Student: The target is a DUF2147 domain-containing protein from Methylovirgula sp. 4M-Z18.

Target sequence: MHESGVRRMTRTAFLAAAMTIGFVGAAQAADISGLWLNDDRDAAIEISACGNALCGHIVWLKAPLDAAGKPAQDVNNPDAASRIRPLCGLQVIADLAPQSDGTWDNGHGYDPDSGKSYTLSAQLSGPDTLDLRGYVGMKLMGETETMTRAPKDLPRCKAGAK

Starting nanobody: QVQLVESGGGSVQAGGSLRLSCAASGSTERIIVMGWFRQAPGKEREGVAALDRSKGDYYYADSVKGRFTVSLDNAKNTVYLQMNSLKPEDTALYYCAALVGVPGGKPHRLRAIYWGQGTQVTVSA

This is the structural model for those sequences.
Amino acid sequence: MHESGVRRMTRTAFLAAAMTIGFVGAAQAADISGLWLNDDRDAAIEISACGNALCGHIVWLKAPLDAAGKPAQDVNNPDAASRIRPLCGLQVIADLAPQSDGTWDNGHGYDPDSGKSYTLSAQLSGPDTLDLRGYVGMKLMGETETMTRAPKDLPRCKAGAK
Amino acid sequence: QVQLVESGGGSVQAGGSLRLSCAASGSTERIIVMGWFRQAPGKEREGVAALDRSKGDYYYADSVKGRFTVSLDNAKNTVYLQMNSLKPEDTALYYCAALVGVPGGKPHRLRAIYWGQGTQVTVSA
């Protein structure tokens, strides 16, 4: 009696599945990295890799100074100790994770104008347009802001301007 | 400024029904979305149902689909939650929420979610 070794077919399927995971994450992280101008055209953020997710920092402000002529600060933050943080360089996106459908979700967003935090999702709506949706608890309880690729010549927040 | 007042909570046996109401006052013209959240003891607040005033889009959590219906009376600035076929796991403090945006021809941005004080719903086995 031969042909008793045919029970090995199930083990080959495990090797094929492991090879596909590595490419999807890297490609999605590169798709929305870069410099983005908000829809009010008064701030730009830089989206970049941070671990397995994306982070975002303010890198340009139309009005970088307050009424007293000093660098604008995070004055509406609910944490009093944080209110002295400069807006220039402030992290406003954390943990924005790639999804299998080519979107990003489960991110943490912070809006210094309101001092409010929210859950963040993102989707490209064109090669140079990015829909950022901030929401609380459910996506309908949210609002979408369309970002555009920022001009290359925007003056960036300087390292010493912190 | 937006104020939200909930009513209609109470105790009911499993399989029963309740209708929650939430009346909004203040700067109600800036409300984009109205909806309902709930929080059971020791659990995180979760979204239940919501309705977009301008687009008519709505959302239901999977756990309530087919049993709960959200509706809006724009003239009264009042959102309702009709809760049918209630189960003990629906027991929670139910909060009305309103998303307020920037009005006019400017792009909308998330500014604030206003919350009511909540109304208790208790469903007995």

Tutor: None of these binders has been made or tested, so structures and binding effects alike are predictions.

Student: Numbering sequentially along each chain, how does R to W at position 111 of the binder affect complex formation?

Tutor: Complex formation is predicted to be favoured, making this the working design. In CDR3, the arginine only grazes the target's D113, S114 and K116. The tryptophan lies against target Y118, G134, Y135, V136, G142 and E143, while the pose shifts and binder L110 leaves G134. A broad, flat ring probably suits this patch, where aromatic side chains and small glycines offer surface to pack against.

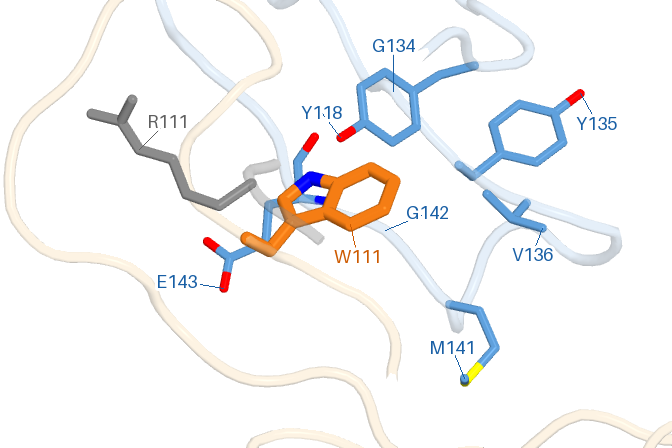
R to W at position 111 beside target Y118, G134, Y135, V136 and E143, with the old side chain gray, the new one orange and the target's residues blue. Dashes in these pictures mark polar contacts in a single prediction; only those that persist from model to model count as bonds in the text.

Student: What verdict would you give D to R at position 52 with G to L at position 104?

Tutor: Favourable; predicted binding goes up, and both are kept. In CDR2, D52 skims target L140, whereas R52 sits near target R133, a pairing that should repel. Position 104 in CDR3 has no stable contact either way. Binder R109, however, gains salt bridges to target D40 and D42, so the benefit may be indirect, and neither substitution can claim it alone.

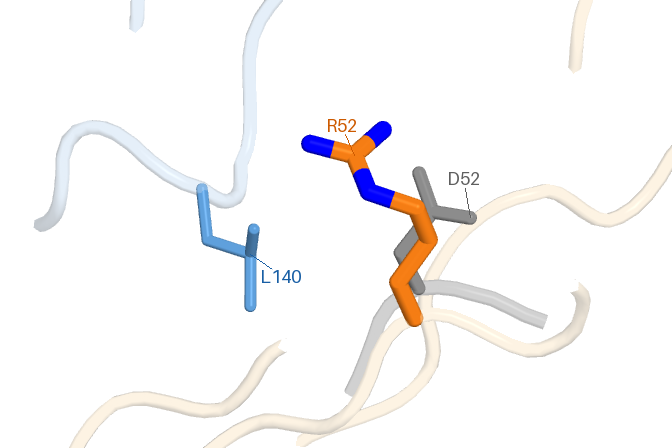
D to R at position 52, with target L140.

Student: Which way does affinity shift with I to L at position 32 and H to K at position 108?

Tutor: Upward; predicted affinity rises, and both join the working design. Either residue at position 32, in CDR1, just brushes target E143. In CDR3, H108 has a hydrogen bond to target D39, while K108 finds no steady partner. These contacts do not explain the gain.

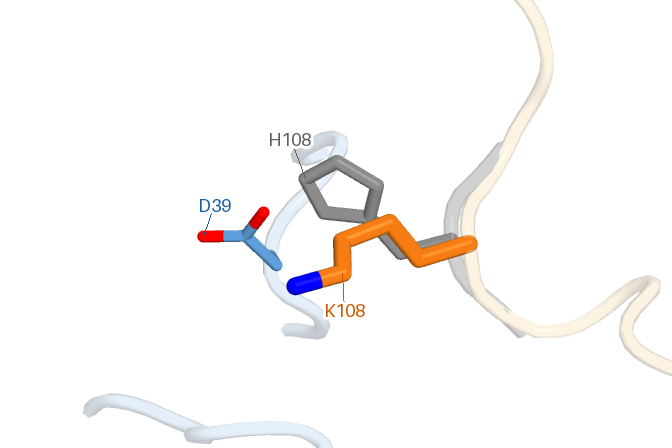
H to K at position 108, with target D39.

Student: What do R to L at position 52, R to T at position 109 and A to P at position 112 do to the interaction?

Tutor: They are predicted to loosen it greatly, so none is kept. No reliable bound arrangement emerges. Beforehand, binder R52 lies near target R133, A112 grazes target K116, and R109 in CDR3 forms salt bridges with target D40, D42 and D113. Threonine has neither the charge nor the reach for that acidic cluster, a plausible cause, though proline could also distort the loop.

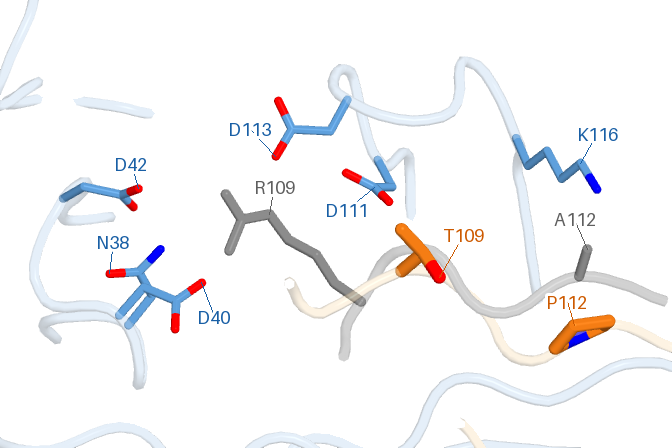
R to T at position 109 and A to P at position 112, with target D40, D42, D111, D113 and K116.

Student: How does complex formation respond to V to A at position 33, Y to T at position 58 and A to D at position 112?

Tutor: It is predicted to be favoured, and all three carry forward. D112 turns a glancing contact with target K116 into packing and a salt bridge. In CDR1, the smaller A33 eases off target L140 and M141, and binder A50 now packs against both. Position 58 in CDR2 still only skims L140. Binder R52 gains a hydrogen bond to the L140 backbone, while R109 loses its bridge to target D42. Charge pairing and a closer fit may both contribute.

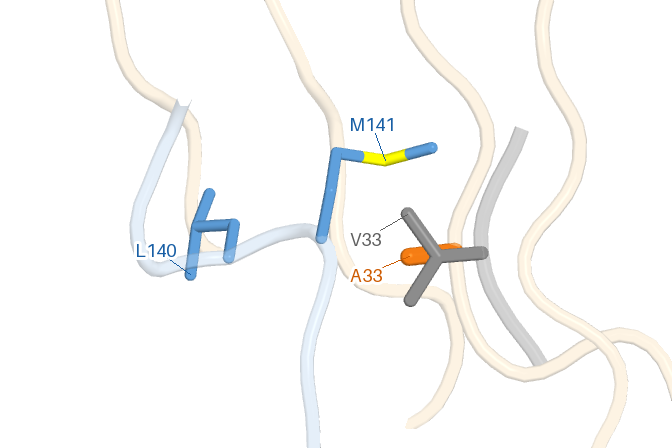
V to A at position 33, with target L140 and M141.

Student: What is your verdict on Y to L at position 59, L to W at position 99 and D to T at position 112?

Tutor: Strongly unfavourable; predicted binding falls sharply, and the working design stands. The variant has no dependable pose. In the working design, Y59 in CDR2 rests on target M138 and L140, L99 in CDR3 on M141 and G142, and D112 pairs with K116. Tryptophan may crowd its site, leucine offers less surface than tyrosine, and threonine lacks the charge, but these effects cannot be separated.

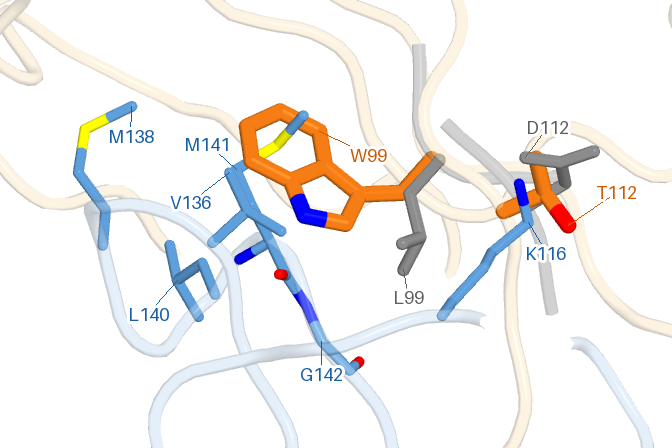
L to W at position 99 and D to T at position 112, laid onto the earlier design's pose, with target K116, M141 and G142.

Student: In which direction does A to T at position 50 move affinity?

Tutor: Steeply downward, by prediction, so alanine stays. Both residues at this CDR2 position pack against target M138, L140 and M141. With threonine, though, the binder's framework F37 loses M138, and R52 loses its hydrogen bond to the L140 backbone and moves away from target R133. Binder R109 regains target D42, which is evidently not enough. A larger, branched, polar side chain probably keeps this hydrophobic loop from seating properly.

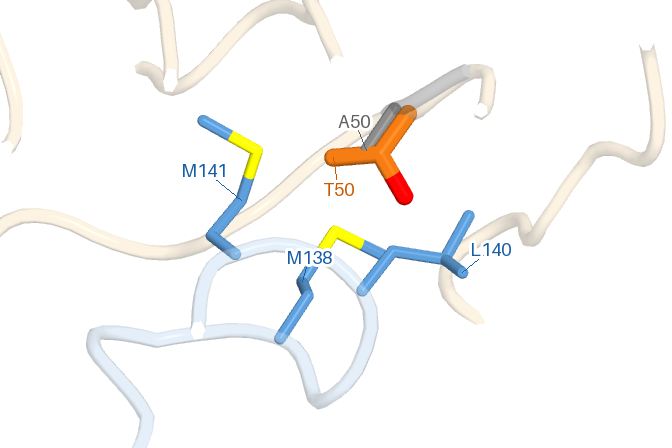
A to T at position 50, with target M138, L140 and M141.

Student: What happens to the interaction with D to E at position 57 and K to P at position 106?

Tutor: It is predicted to loosen, and both are dropped. Position 57 in CDR2 packs against target L140 either way, and position 106 in CDR3 has no lasting contact. Yet binder R109 loses its salt bridges to target D40 and D111, along with its packing on D111. Proline may reshape the loop that presents it, though this step cannot establish that.

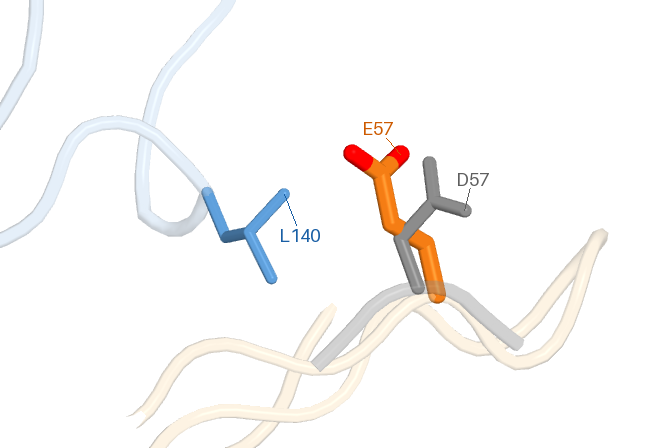
D to E at position 57, with target L140.

Student: How does the complex fare with Y to E at position 59, A to I at position 98 and L to V at position 110?

Tutor: Its formation is predicted to be disfavoured, so nothing carries forward. E59 keeps the tyrosine's contacts with target M138 and L140, adds K139, and hydrogen-bonds to the K139 and L140 backbone. Position 98, at the base of CDR3, still just grazes target M141. The shorter V110 keeps target S114 but loses D113. Perhaps the new bonds do not repay putting a charge against hydrophobic side chains, or the cost lies in CDR3.

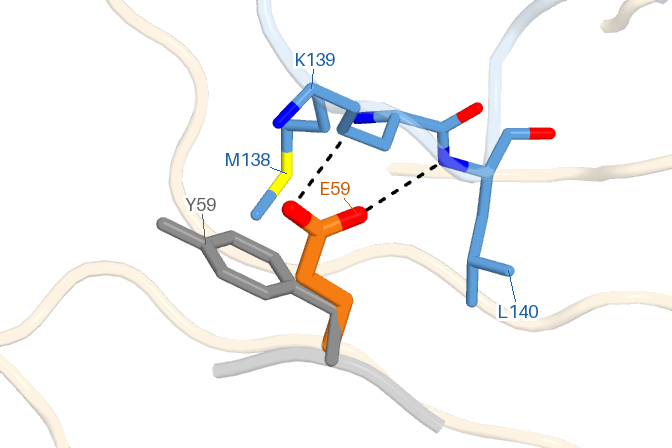
Y to E at position 59, with target M138, K139 and L140.

Student: Your verdict on G to I at position 101 and P to S at position 107?

Tutor: Neutral; predicted binding is about flat, and the working design is unchanged. Position 101 in CDR3 has no steady contact before or after. S107 replaces the proline's packing on target D40 with a hydrogen bond. Binder R109 gives up target D40 and D111 but gains a salt bridge to E143, so gains and losses may cancel.

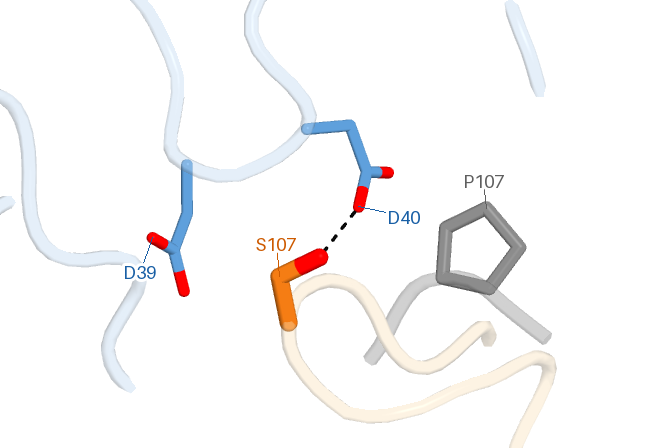
P to S at position 107, with the old binder laid onto the new pose, beside target D39 and D40.

Student: Where does affinity go with L to W at position 32 and R to N at position 109?

Tutor: Predicted affinity drops sharply, and neither is kept. Both residues at position 32 pack against target E143. R109 bridges to target D40, D111, D113 and E145, whereas the short, neutral asparagine only brushes D111. Binder R52 also loses its salt bridge to E143 and its hydrogen bonds to the target's L140 and G142 backbone. Losing R109 probably matters, and the bulky W32 may add to the damage.

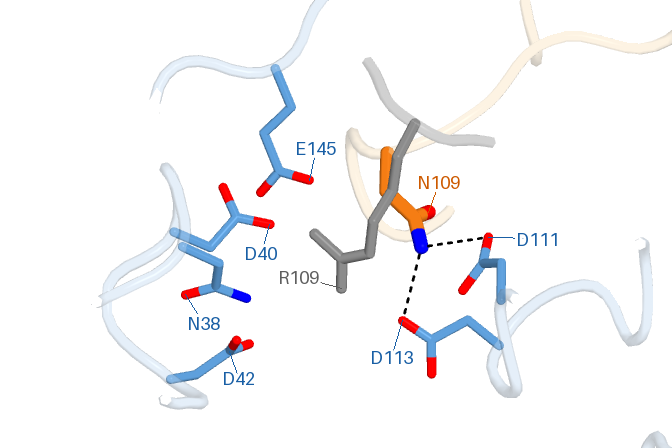
R to N at position 109, with target D40, D111, D113 and E145.

Student: What do Y to W at position 59 and R to D at position 109 do to the interaction?

Tutor: They are predicted to loosen it, so both are set aside. W59 preserves the packing on target M138 and L140. D109 loses all the arginine's salt bridges and settles on nothing, as expected for an acid facing acids. Binder D57 also leaves target L140, and L110 leaves target D113. The contacts do not explain why charge reversal accompanies a smaller drop than asparagine does, but the partner substitutions differ.

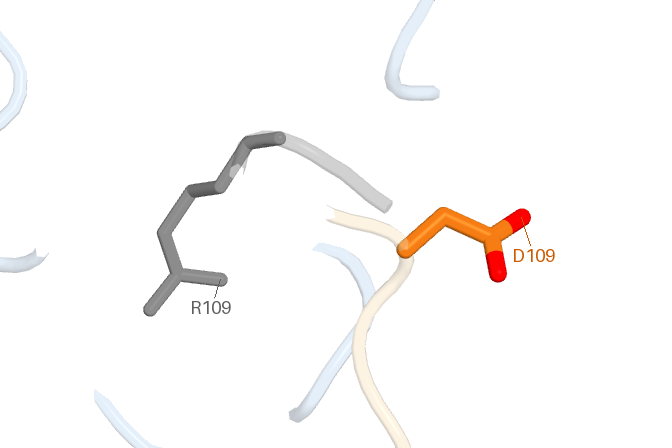
R to D at position 109, with the old binder laid onto the new pose and no target residue near enough to draw.

Student: How is complex formation affected by T to I at position 58, P to Y at position 107 and D to N at position 112?

Tutor: It is predicted to be disfavoured, and the working design stays. Position 58 still skims target L140. Y107 loses the proline's contact with target D40, and N112 trades packing and a salt bridge with target K116 for a hydrogen bond. Binder R109 also lets go of target D111 and D113. CDR3 seems to lose its hold in several places with little in return.

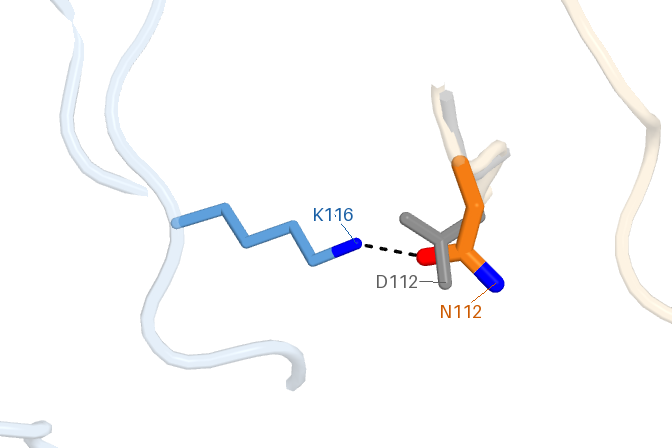
D to N at position 112, with target K116.

Student: What verdict goes to A to W at position 50 with P to R at position 107?

Tutor: Strongly unfavourable; predicted binding goes far down, and both are discarded. No trustworthy pose is found. A50 nestles against target M138, L140 and M141, and P107 rests on target D40. Since even threonine is poorly tolerated at position 50, tryptophan probably has no room, although R107 may contribute.

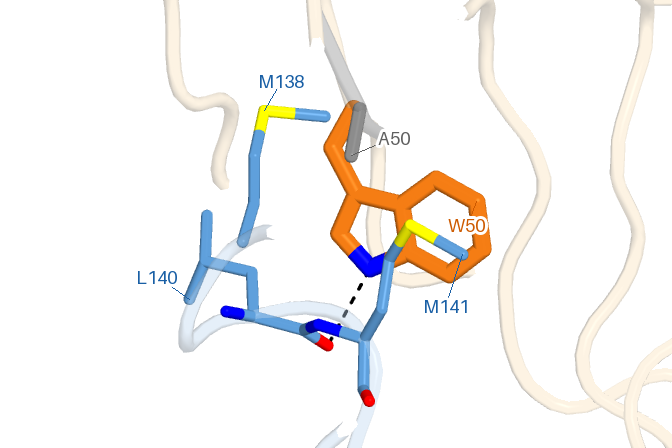
A to W at position 50, with target M138, L140 and M141.

Student: Which way does affinity move with A to L at position 98, P to Y at position 107 and D to Y at position 112?

Tutor: Neither way; predicted affinity is about unchanged, so none is adopted. Position 98 still grazes target M141. Y112 gives up the salt bridge but packs against target S114 and K116. This time Y107 lies against target D39 and D40, and the backbone of binder residues 106 to 108 hydrogen-bonds to D40. Binder L104 reaches target D113, while R109 loses D40 and D111. The new contacts may offset the lost ones, and what Y107 does seems to depend on the substitutions around it.

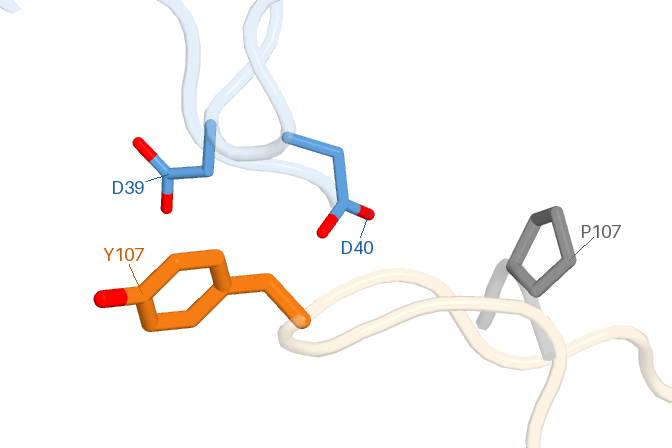
P to Y at position 107, with the old binder laid onto the new pose, beside target D39 and D40.

Student: Which design is best overall?

Tutor: The working design from step five, predicted to bind far better than the start, with a confidently modelled interface. It carries L32, A33, R52, T58, L104, K108, W111 and D112.

Final sequence: QVQLVESGGGSVQAGGSLRLSCAASGSTERILAMGWFRQAPGKEREGVAALRRSKGDTYYADSVKGRFTVSLDNAKNTVYLQMNSLKPEDTALYYCAALVGVPLGKPKRLWDIYWGQGTQVTVSA

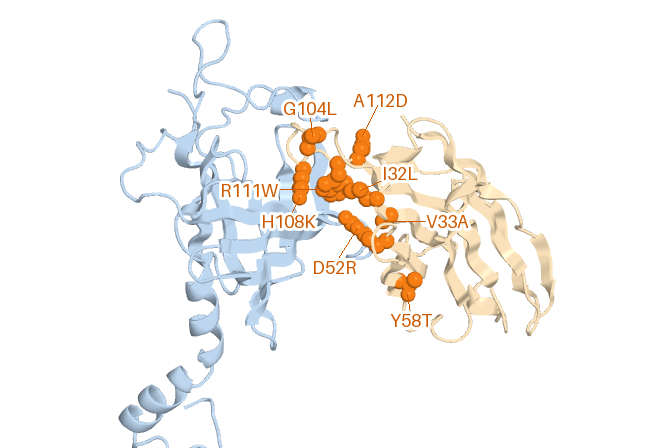
The whole final complex, with the target pale blue, the binder pale orange and the side chains that differ from the start as orange spheres.

Student: What does this target want from a binder?

Tutor: The predictions favour a close, mostly hydrophobic cradle for the target's V136 to M141 loop, built from binder F37, A50, Y59, L99 and I113, with position 50 kept small. R52 supports it by bonding to the target's backbone and E143. They favour a large aromatic at binder position 111, against target Y118 and G134 to V136, and a long positive side chain at 109, facing target D40, D111, D113 and E145. At binder position 112, an acid suits target K116, though tyrosine is tolerated in one combination.

They argue against enlarging position 50, replacing R109 with short neutral or acidic residues, and giving up CDR3's salt bridges without new contacts in exchange. The evidence is clearest at positions 111 and 50, the only ones changed on their own.